Substitutions in a minibinder against a putative pterin-4-alpha-carbinolamine dehydratase

The target is a putative pterin-4-alpha-carbinolamine dehydratase from Actinomycetes.

Target sequence: MAELLSETEISEALNKLPYWQRAGDALERTAELADFPQAIAVVNRVAEIAEGVNHHPDMDIRWRTVTFRCSTHSAGGITAKDVSLAEQIDSTIDAL

Starting minibinder, 63 residues: SRKVTEEEKERLERMRQEFQRQIANFKRFVKKAGGSAALVKAAEQMEEAFKAFHLIVNALVTQ

Here is the predicted structure of the unmutated complex.
């Protein structure tokens, strides 16, 4: 069973995730890509990663802007799985 | 030094988001402009400044 991160643990995680912020019970990043096809390509790559680790973000697509929201619904907040997923989303965006 | 209010936290988060958006815009400009060494260095310096700002905002909004 995944355990919720404490407020201190969340703050420490966010120090290492400069493009992410706390949004209620989730970690959130808004990324503006070069164009709509690139935004969709990122979404598709993230979907493959999420399915592989069986942990999925919410993704909101507005033209070339994608907002990623990582939370562990079964725990009611942010867990280490959310931090790990955020790191992998960052790697996907950095690889562009 | 006093704790930031909830209103101040919201304002800091908005400023961080705006800063992040402008860095992304500038990095795309640099890429389209052929990536001169001066522009690349400027983008790197902006990103370093943002990371420093992010650490401060993160510390303030969690306290």
């Amino acid at each position: 069973m995944a355990e919720l991160l404490s407020e201190t643990e969340i703050s420490e995680a966010l120090n290492k995730l400069p493009y992410w912020q706390r949004a209620g019970d989730a970690l959130e990043r808004t990324a503006e890509l070069a164009d709509f096809p690139q935004a969709i390509a990122v979404v598709n790559r993230v979907a493959e990663i999420a399915e592989g680790v069986n942990h999925h973000p919410d993704m909101d697509i507005r033209w070339r802007t994608v907002t990623f929201r990582c939370s562990t619904h079964s725990a009611g907040g942010i867990t280490a799985k959310d931090v790990s997923l955020a790191e992998q989303i960052d790697s996907t965006i950095d690889a562009l | 030094s006093r704790k930031v209010t909830e209103e101040e936290k919201e304002r800091l988060e908005r400023m961080r988001q705006e800063f992040q958006r402008q860095i992304a815009n500038f990095k795309r400009f640099v890429k389209k402009a052929g990536g001169s060494a001066a522009l690349v260095k400027a983008a790197e310096q902006m990103e370093e400044a943002f990371k420093a700002f992010h650490l401060i905002v993160n510390a303030l909004v969690t306290q």

All the structures and outcomes here are computed predictions, and none has been measured in an assay.

The first candidate carries F50I, on helix 2 of the binder. By the model's reckoning, it is a weaker binder than the starting design. Phe50 rests against the target's loop residues Pro18 and Tyr19, whereas the isoleucine variant cannot be placed with confidence. A shorter, beta-branched side chain probably covers those rings less well. The starting design remains the incumbent, the best design so far.

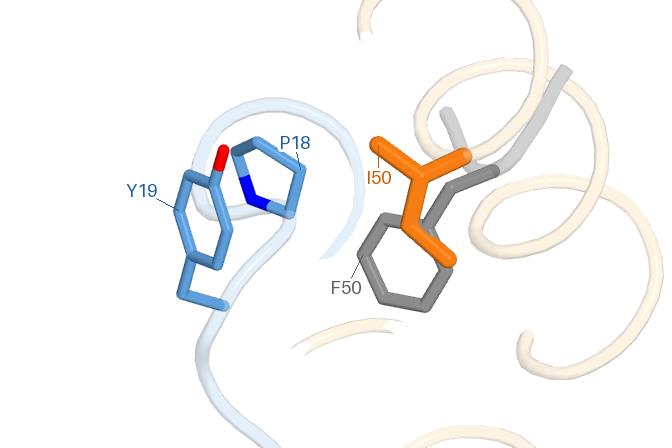
F50I beside target Pro18 and Tyr19, with the old side chain in gray, the new one in orange and the target's residues in blue. Dashes in these pictures mark polar contacts in a single prediction; a bond that most other predictions lack is treated as absent in the text.

Next is R28L, on helix 1. No appreciable effect on affinity is expected. Arg28 forms a salt bridge with target Glu32, hydrogen-bonds to its backbone and leans on Ala34, but it also sits near the target's positively charged Arg64. Leucine keeps only the Ala34 contact. Relief from repulsion may offset the lost polar interactions, and with nothing gained overall, Arg28 stays.

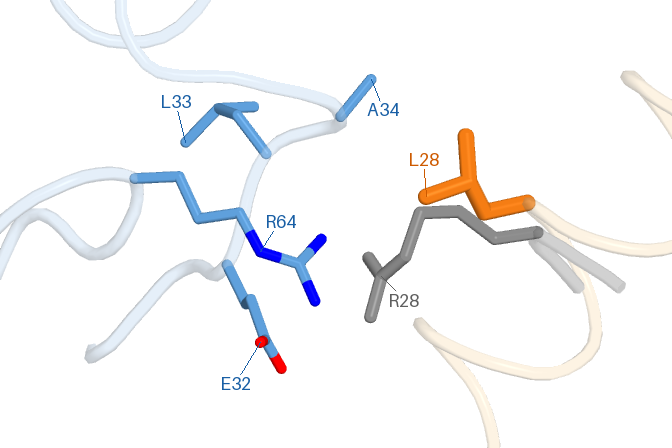
R28L with target Glu32, Leu33, Ala34 and Arg64.

R16A shortens a side chain earlier in helix 1. Scoring it suggests poorer predicted binding to the target. Arg16 only grazes target Gln21, yet with alanine there the model finds no reliable binding arrangement. So slight a contact does not readily explain the loss. The substitution is dropped.

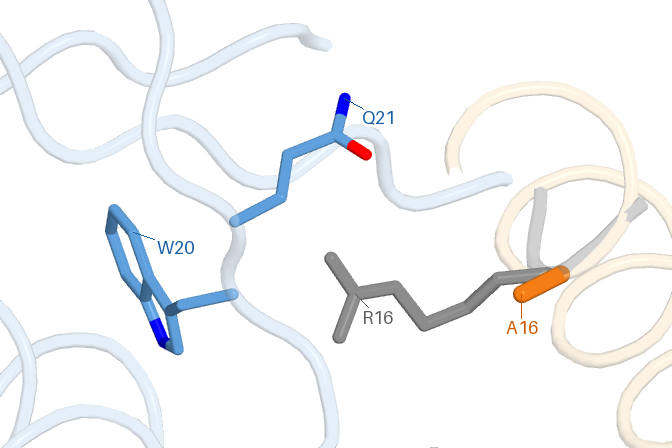
R16A, superimposed on the earlier design's pose, near target Trp20 and Gln21.

The H54M candidate, altered on helix 2, is expected to show weaker binding than the incumbent. His54 hydrogen-bonds to the backbone of target Leu14 and Pro18 while lying against the proline. Methionine offers hydrophobic bulk but cannot reproduce the imidazole's hydrogen bonds, which may be why its complex is uncertain. Histidine is retained.

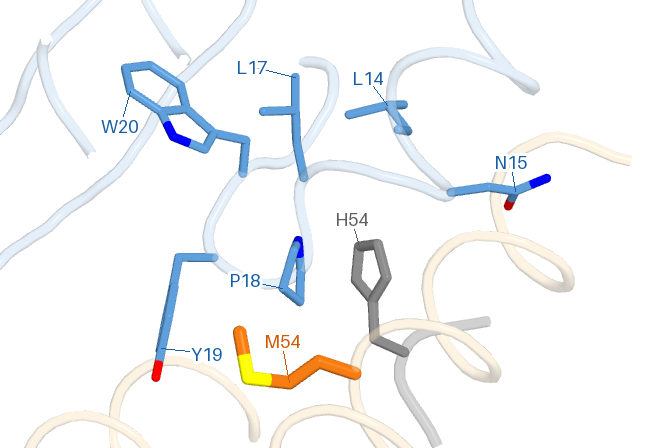
H54M among target Leu14, Asn15 and the loop from Leu17 to Trp20.

I23L exchanges one isomer for another on helix 1. The model reckons this variant a stronger binder than the incumbent. Ile23 has no persistent contact with the target, and Leu23 merely brushes target Tyr19, so direct contact explains little. Leucine is the better helix former, and moving the branch away from the backbone may help the binder settle into shape. This candidate becomes the incumbent.

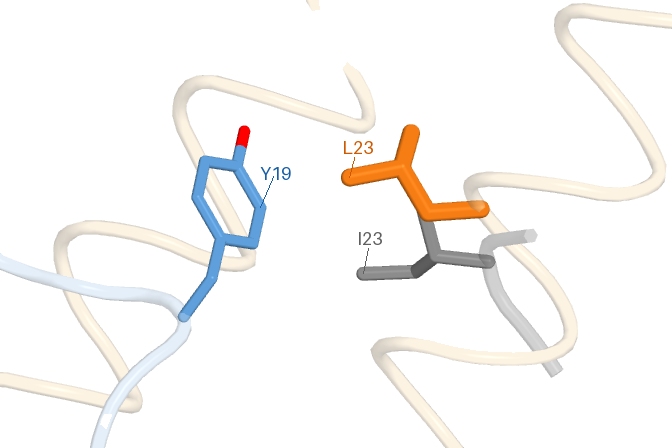
I23L next to target Tyr19.

R16A is now made on the Leu23 background. Its predicted effect on affinity is strongly detrimental. Arg16 again makes only glancing contact with target Gln21, and again the alanine variant has no dependable placement. Length or positive charge may matter here in a way the contacts do not reveal. The incumbent is unchanged.

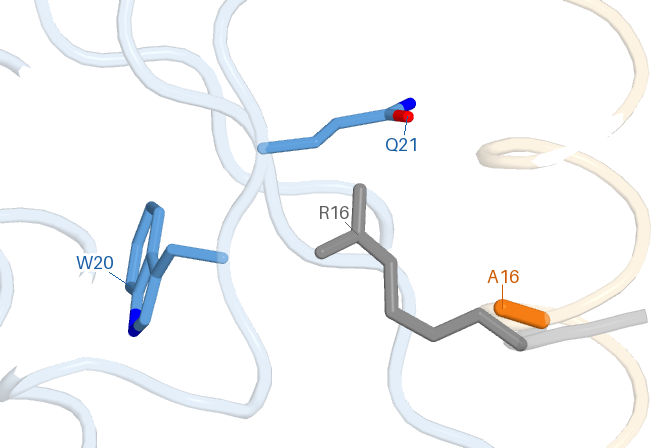
R16A with target Trp20 and Gln21.

H54Y puts a larger aromatic ring on helix 2. The computed result points to much poorer binding. The histidine's hydrogen bonds to the target backbone at Leu14 and Pro18 give way to a complex the model cannot settle. Tyrosine can also hydrogen-bond, but its hydroxyl lies much farther out. Taken with methionine, this suggests a site that needs a polar group at histidine's reach, and His54 stays.

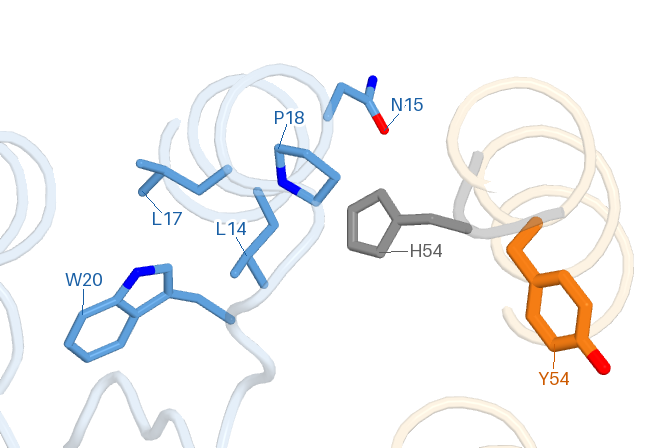
H54Y, overlaid on the earlier design's pose, with target Leu14, Asn15, Leu17, Pro18 and Trp20.

The N25R candidate, changed on helix 1, is predicted to bind far more strongly than the incumbent. Asn25 scarcely reaches target Glu32, while arginine lies along that glutamate and forms a salt bridge with it. The new charge also comes close to target Arg64, but the added packing and attraction appear to outweigh the repulsion. Arg25 is carried forward with Leu23.

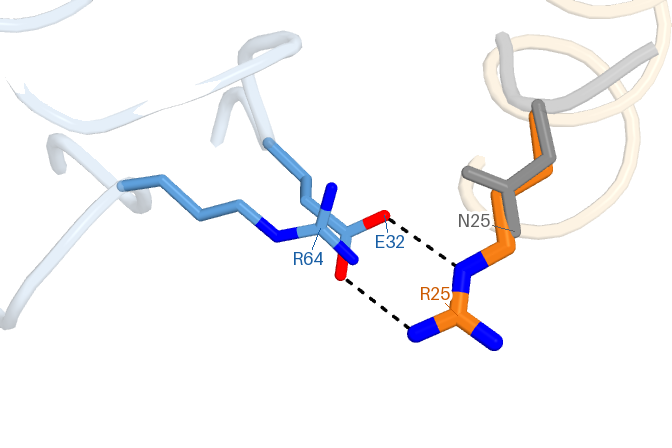
N25R with target Glu32 and Arg64.

Q20M replaces an amide on helix 1 with a thioether. In the model's estimate, this makes a much weaker binder than the incumbent. Gln20 sits against target Tyr19 and hydrogen-bonds to its backbone, whereas the methionine variant yields no trustworthy complex. The side chains are similar in length, so the missing amide is the likely cause. Gln20 is kept.

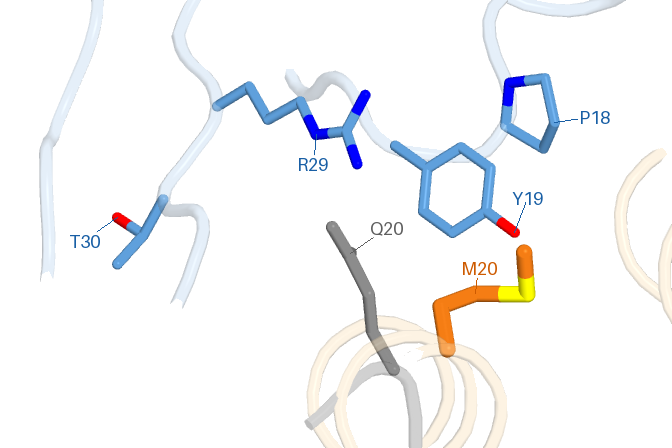
Q20M with target Pro18, Tyr19, Arg29 and Thr30.

H54Y returns, this time with Arg25 present. The expected effect on affinity is severely detrimental. In the incumbent, His54 still touches target Pro18 and bonds to the backbone there and at Leu14, and with tyrosine the binding mode is again unresolved. The added salt bridge on the other helix apparently cannot compensate, and the substitution is set aside.

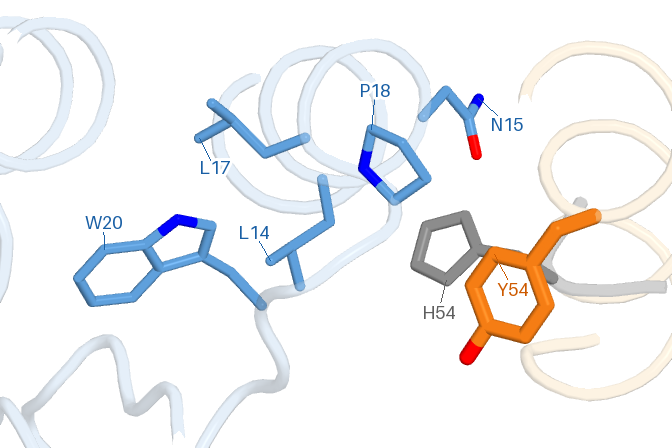
H54Y beside target Leu14, Asn15, Leu17, Pro18 and Trp20.

R28Y brings an aromatic ring to the later part of helix 1. Scoring indicates far poorer predicted binding. Arg28 engages both the side chain and backbone of target Glu32 and, in this background, lies against Leu33 as well as Ala34. The tyrosine variant cannot be positioned reliably. Because leucine was tolerated, albeit in the starting design, the rigid ring's bulk may matter more than the loss of charge. Arg28 remains.

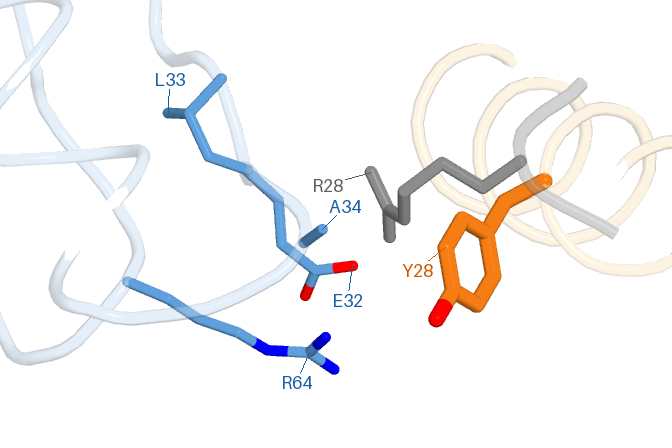
R28Y, laid onto the earlier design's pose, with target Glu32, Leu33, Ala34 and Arg64.

The L23F candidate, with a larger hydrophobic residue on helix 1, is expected to bind much more weakly than the incumbent. Leucine's light touch on target Tyr19 disappears, phenylalanine makes no lasting contact in its place, and binder Gln20 loses its hydrogen bond to the Tyr19 backbone. The ring may disturb how the helix sits, although these changes are modest for so large a drop. Leu23 is retained.

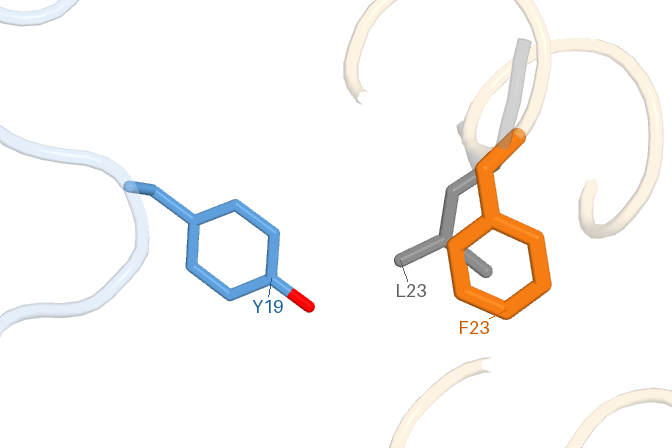
L23F near target Tyr19.

F50R trades an aromatic residue on helix 2 for a charged one. By the model's reckoning, it binds about as well as the incumbent. Phe50 covers target Pro18 and Tyr19, while arginine keeps the tyrosine contact and hydrogen-bonds to the proline's backbone. Its reach and flat guanidinium group may supply what isoleucine could not.

Elsewhere, binder Gln17 gains packing and a hydrogen bond with target Gln21, and binder His54 gains a bond to the backbone of target Leu17. Binder Gln20 and Lys31 lose their bonds to the target backbone at Tyr19 and Leu96, respectively. The exchanges seem to balance, and the incumbent keeps Phe50.

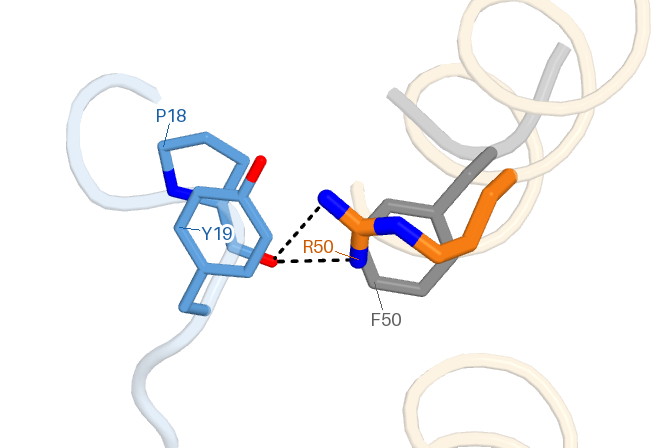
F50R with target Pro18 and Tyr19.

L23I restores the starting residue at this helix 1 position. The predicted effect on affinity is detrimental. The faint contact with target Tyr19 goes, although binder Gln17 picks up a hydrogen bond to target Gln21 and binder Gln20 another to the backbone of target Thr30. Added hydrogen bonds evidently do not guarantee a better design. Leucine beats isoleucine in both backgrounds, plausibly through shape or helix preference, and it stays.

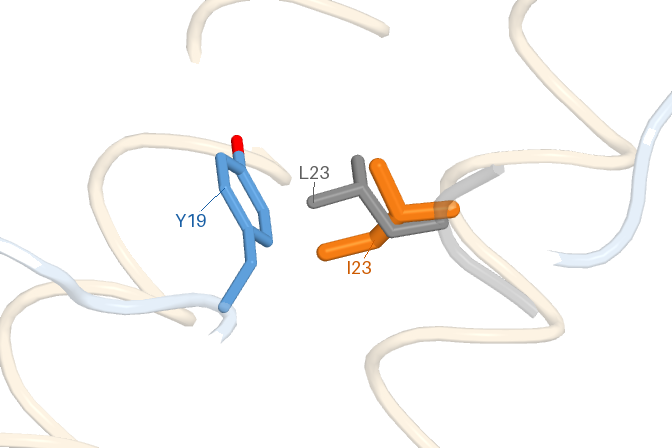
L23I beside target Tyr19.

R28E reverses a charge on helix 1. The calculation suggests poorer binding to the target. The salt bridge and backbone hydrogen bond with target Glu32 are lost, as is the Leu33 contact, leaving only Ala34 against this side chain. Binder Gln17 gains a hydrogen bond to target Gln21. Since uncharged leucine gave up the Glu32 interactions at no evident cost in the starting design, a negative charge near that glutamate may be the trouble, despite target Arg64 nearby. The incumbent stands.

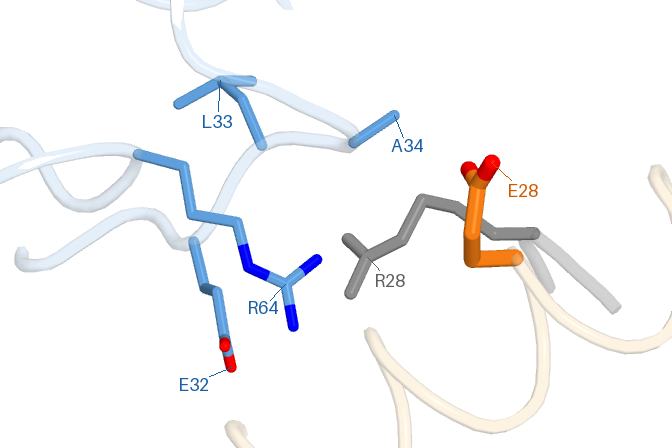
R28E among target Glu32, Leu33, Ala34 and Arg64.

The R16K candidate keeps the positive charge at this helix 1 position on a slimmer side chain. It is predicted to show far stronger binding than the incumbent. Where arginine only skims target Gln21, lysine hydrogen-bonds to the target backbone at Pro18 and Trp20, and binder Gln17 gains its bond to Gln21. The compact ammonium group probably fits the loop's carbonyls better than guanidinium does, while alanine offers them nothing. Lys16 is carried forward.

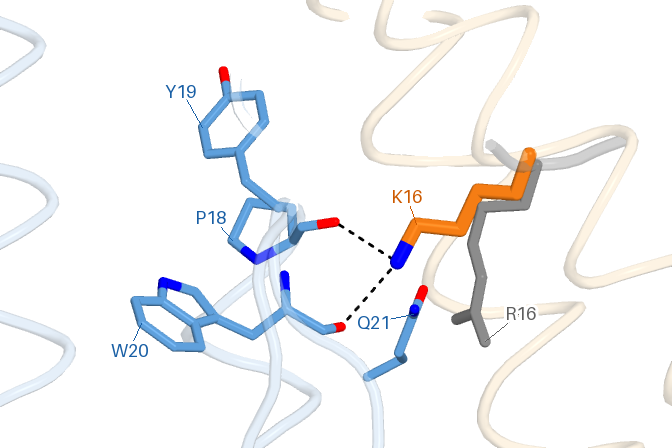
R16K with target Pro18, Tyr19, Trp20 and Gln21.

The best design overall combines R16K, I23L and N25R. It ranks far above the start, and its interface is predicted with confidence.

Final sequence: SRKVTEEEKERLERMKQEFQRQLARFKRFVKKAGGSAALVKAAEQMEEAFKAFHLIVNALVTQ

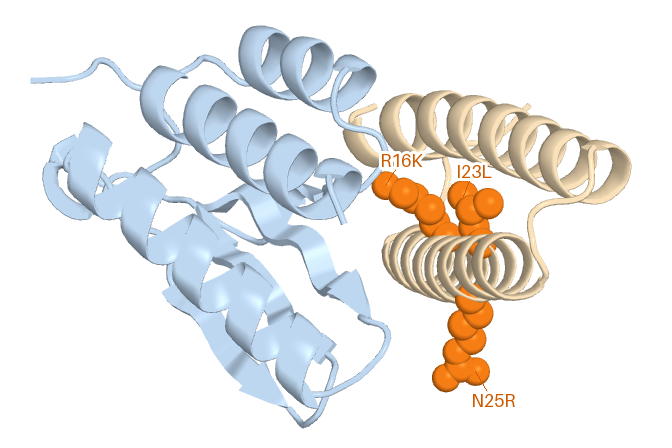
The whole final complex, with the target in pale blue, the binder in pale orange and the side chains from R16K, I23L and N25R as orange spheres.

The predictions favor a binder that covers the target's Pro18 and Tyr19 while hydrogen-bonding to the backbone around them. On the binder, that means lysine at 16, glutamine at 20 and histidine at 54. Position 50 needs enough reach to lie against Tyr19, which phenylalanine and arginine both provide, and position 23 does best with leucine despite hardly meeting the target. Around target Glu32, arginine is favored at binder position 25 and suits 28, where leucine is also tolerated in the starting background.

Other contacts support the final model, though no substitution tests them. On helix 1, Gln17 bonds to target Gln21, Arg21 lies against target Glu32, and Lys31 bonds to the backbone of target Leu96. On helix 2, Glu47 bonds to target Tyr19, Lys51 rests on target Pro18, and Leu55, Asn58 and Thr62 meet the target helix bearing Ser11 and Asn15.

The predictions argue against trimming binder position 16 to alanine, replacing the polar groups at 20 or 54 with methionine, and putting beta-branched isoleucine at 23 or 50. They also disfavor large aromatic rings at 23, 28 or 54, and a negative charge at 28.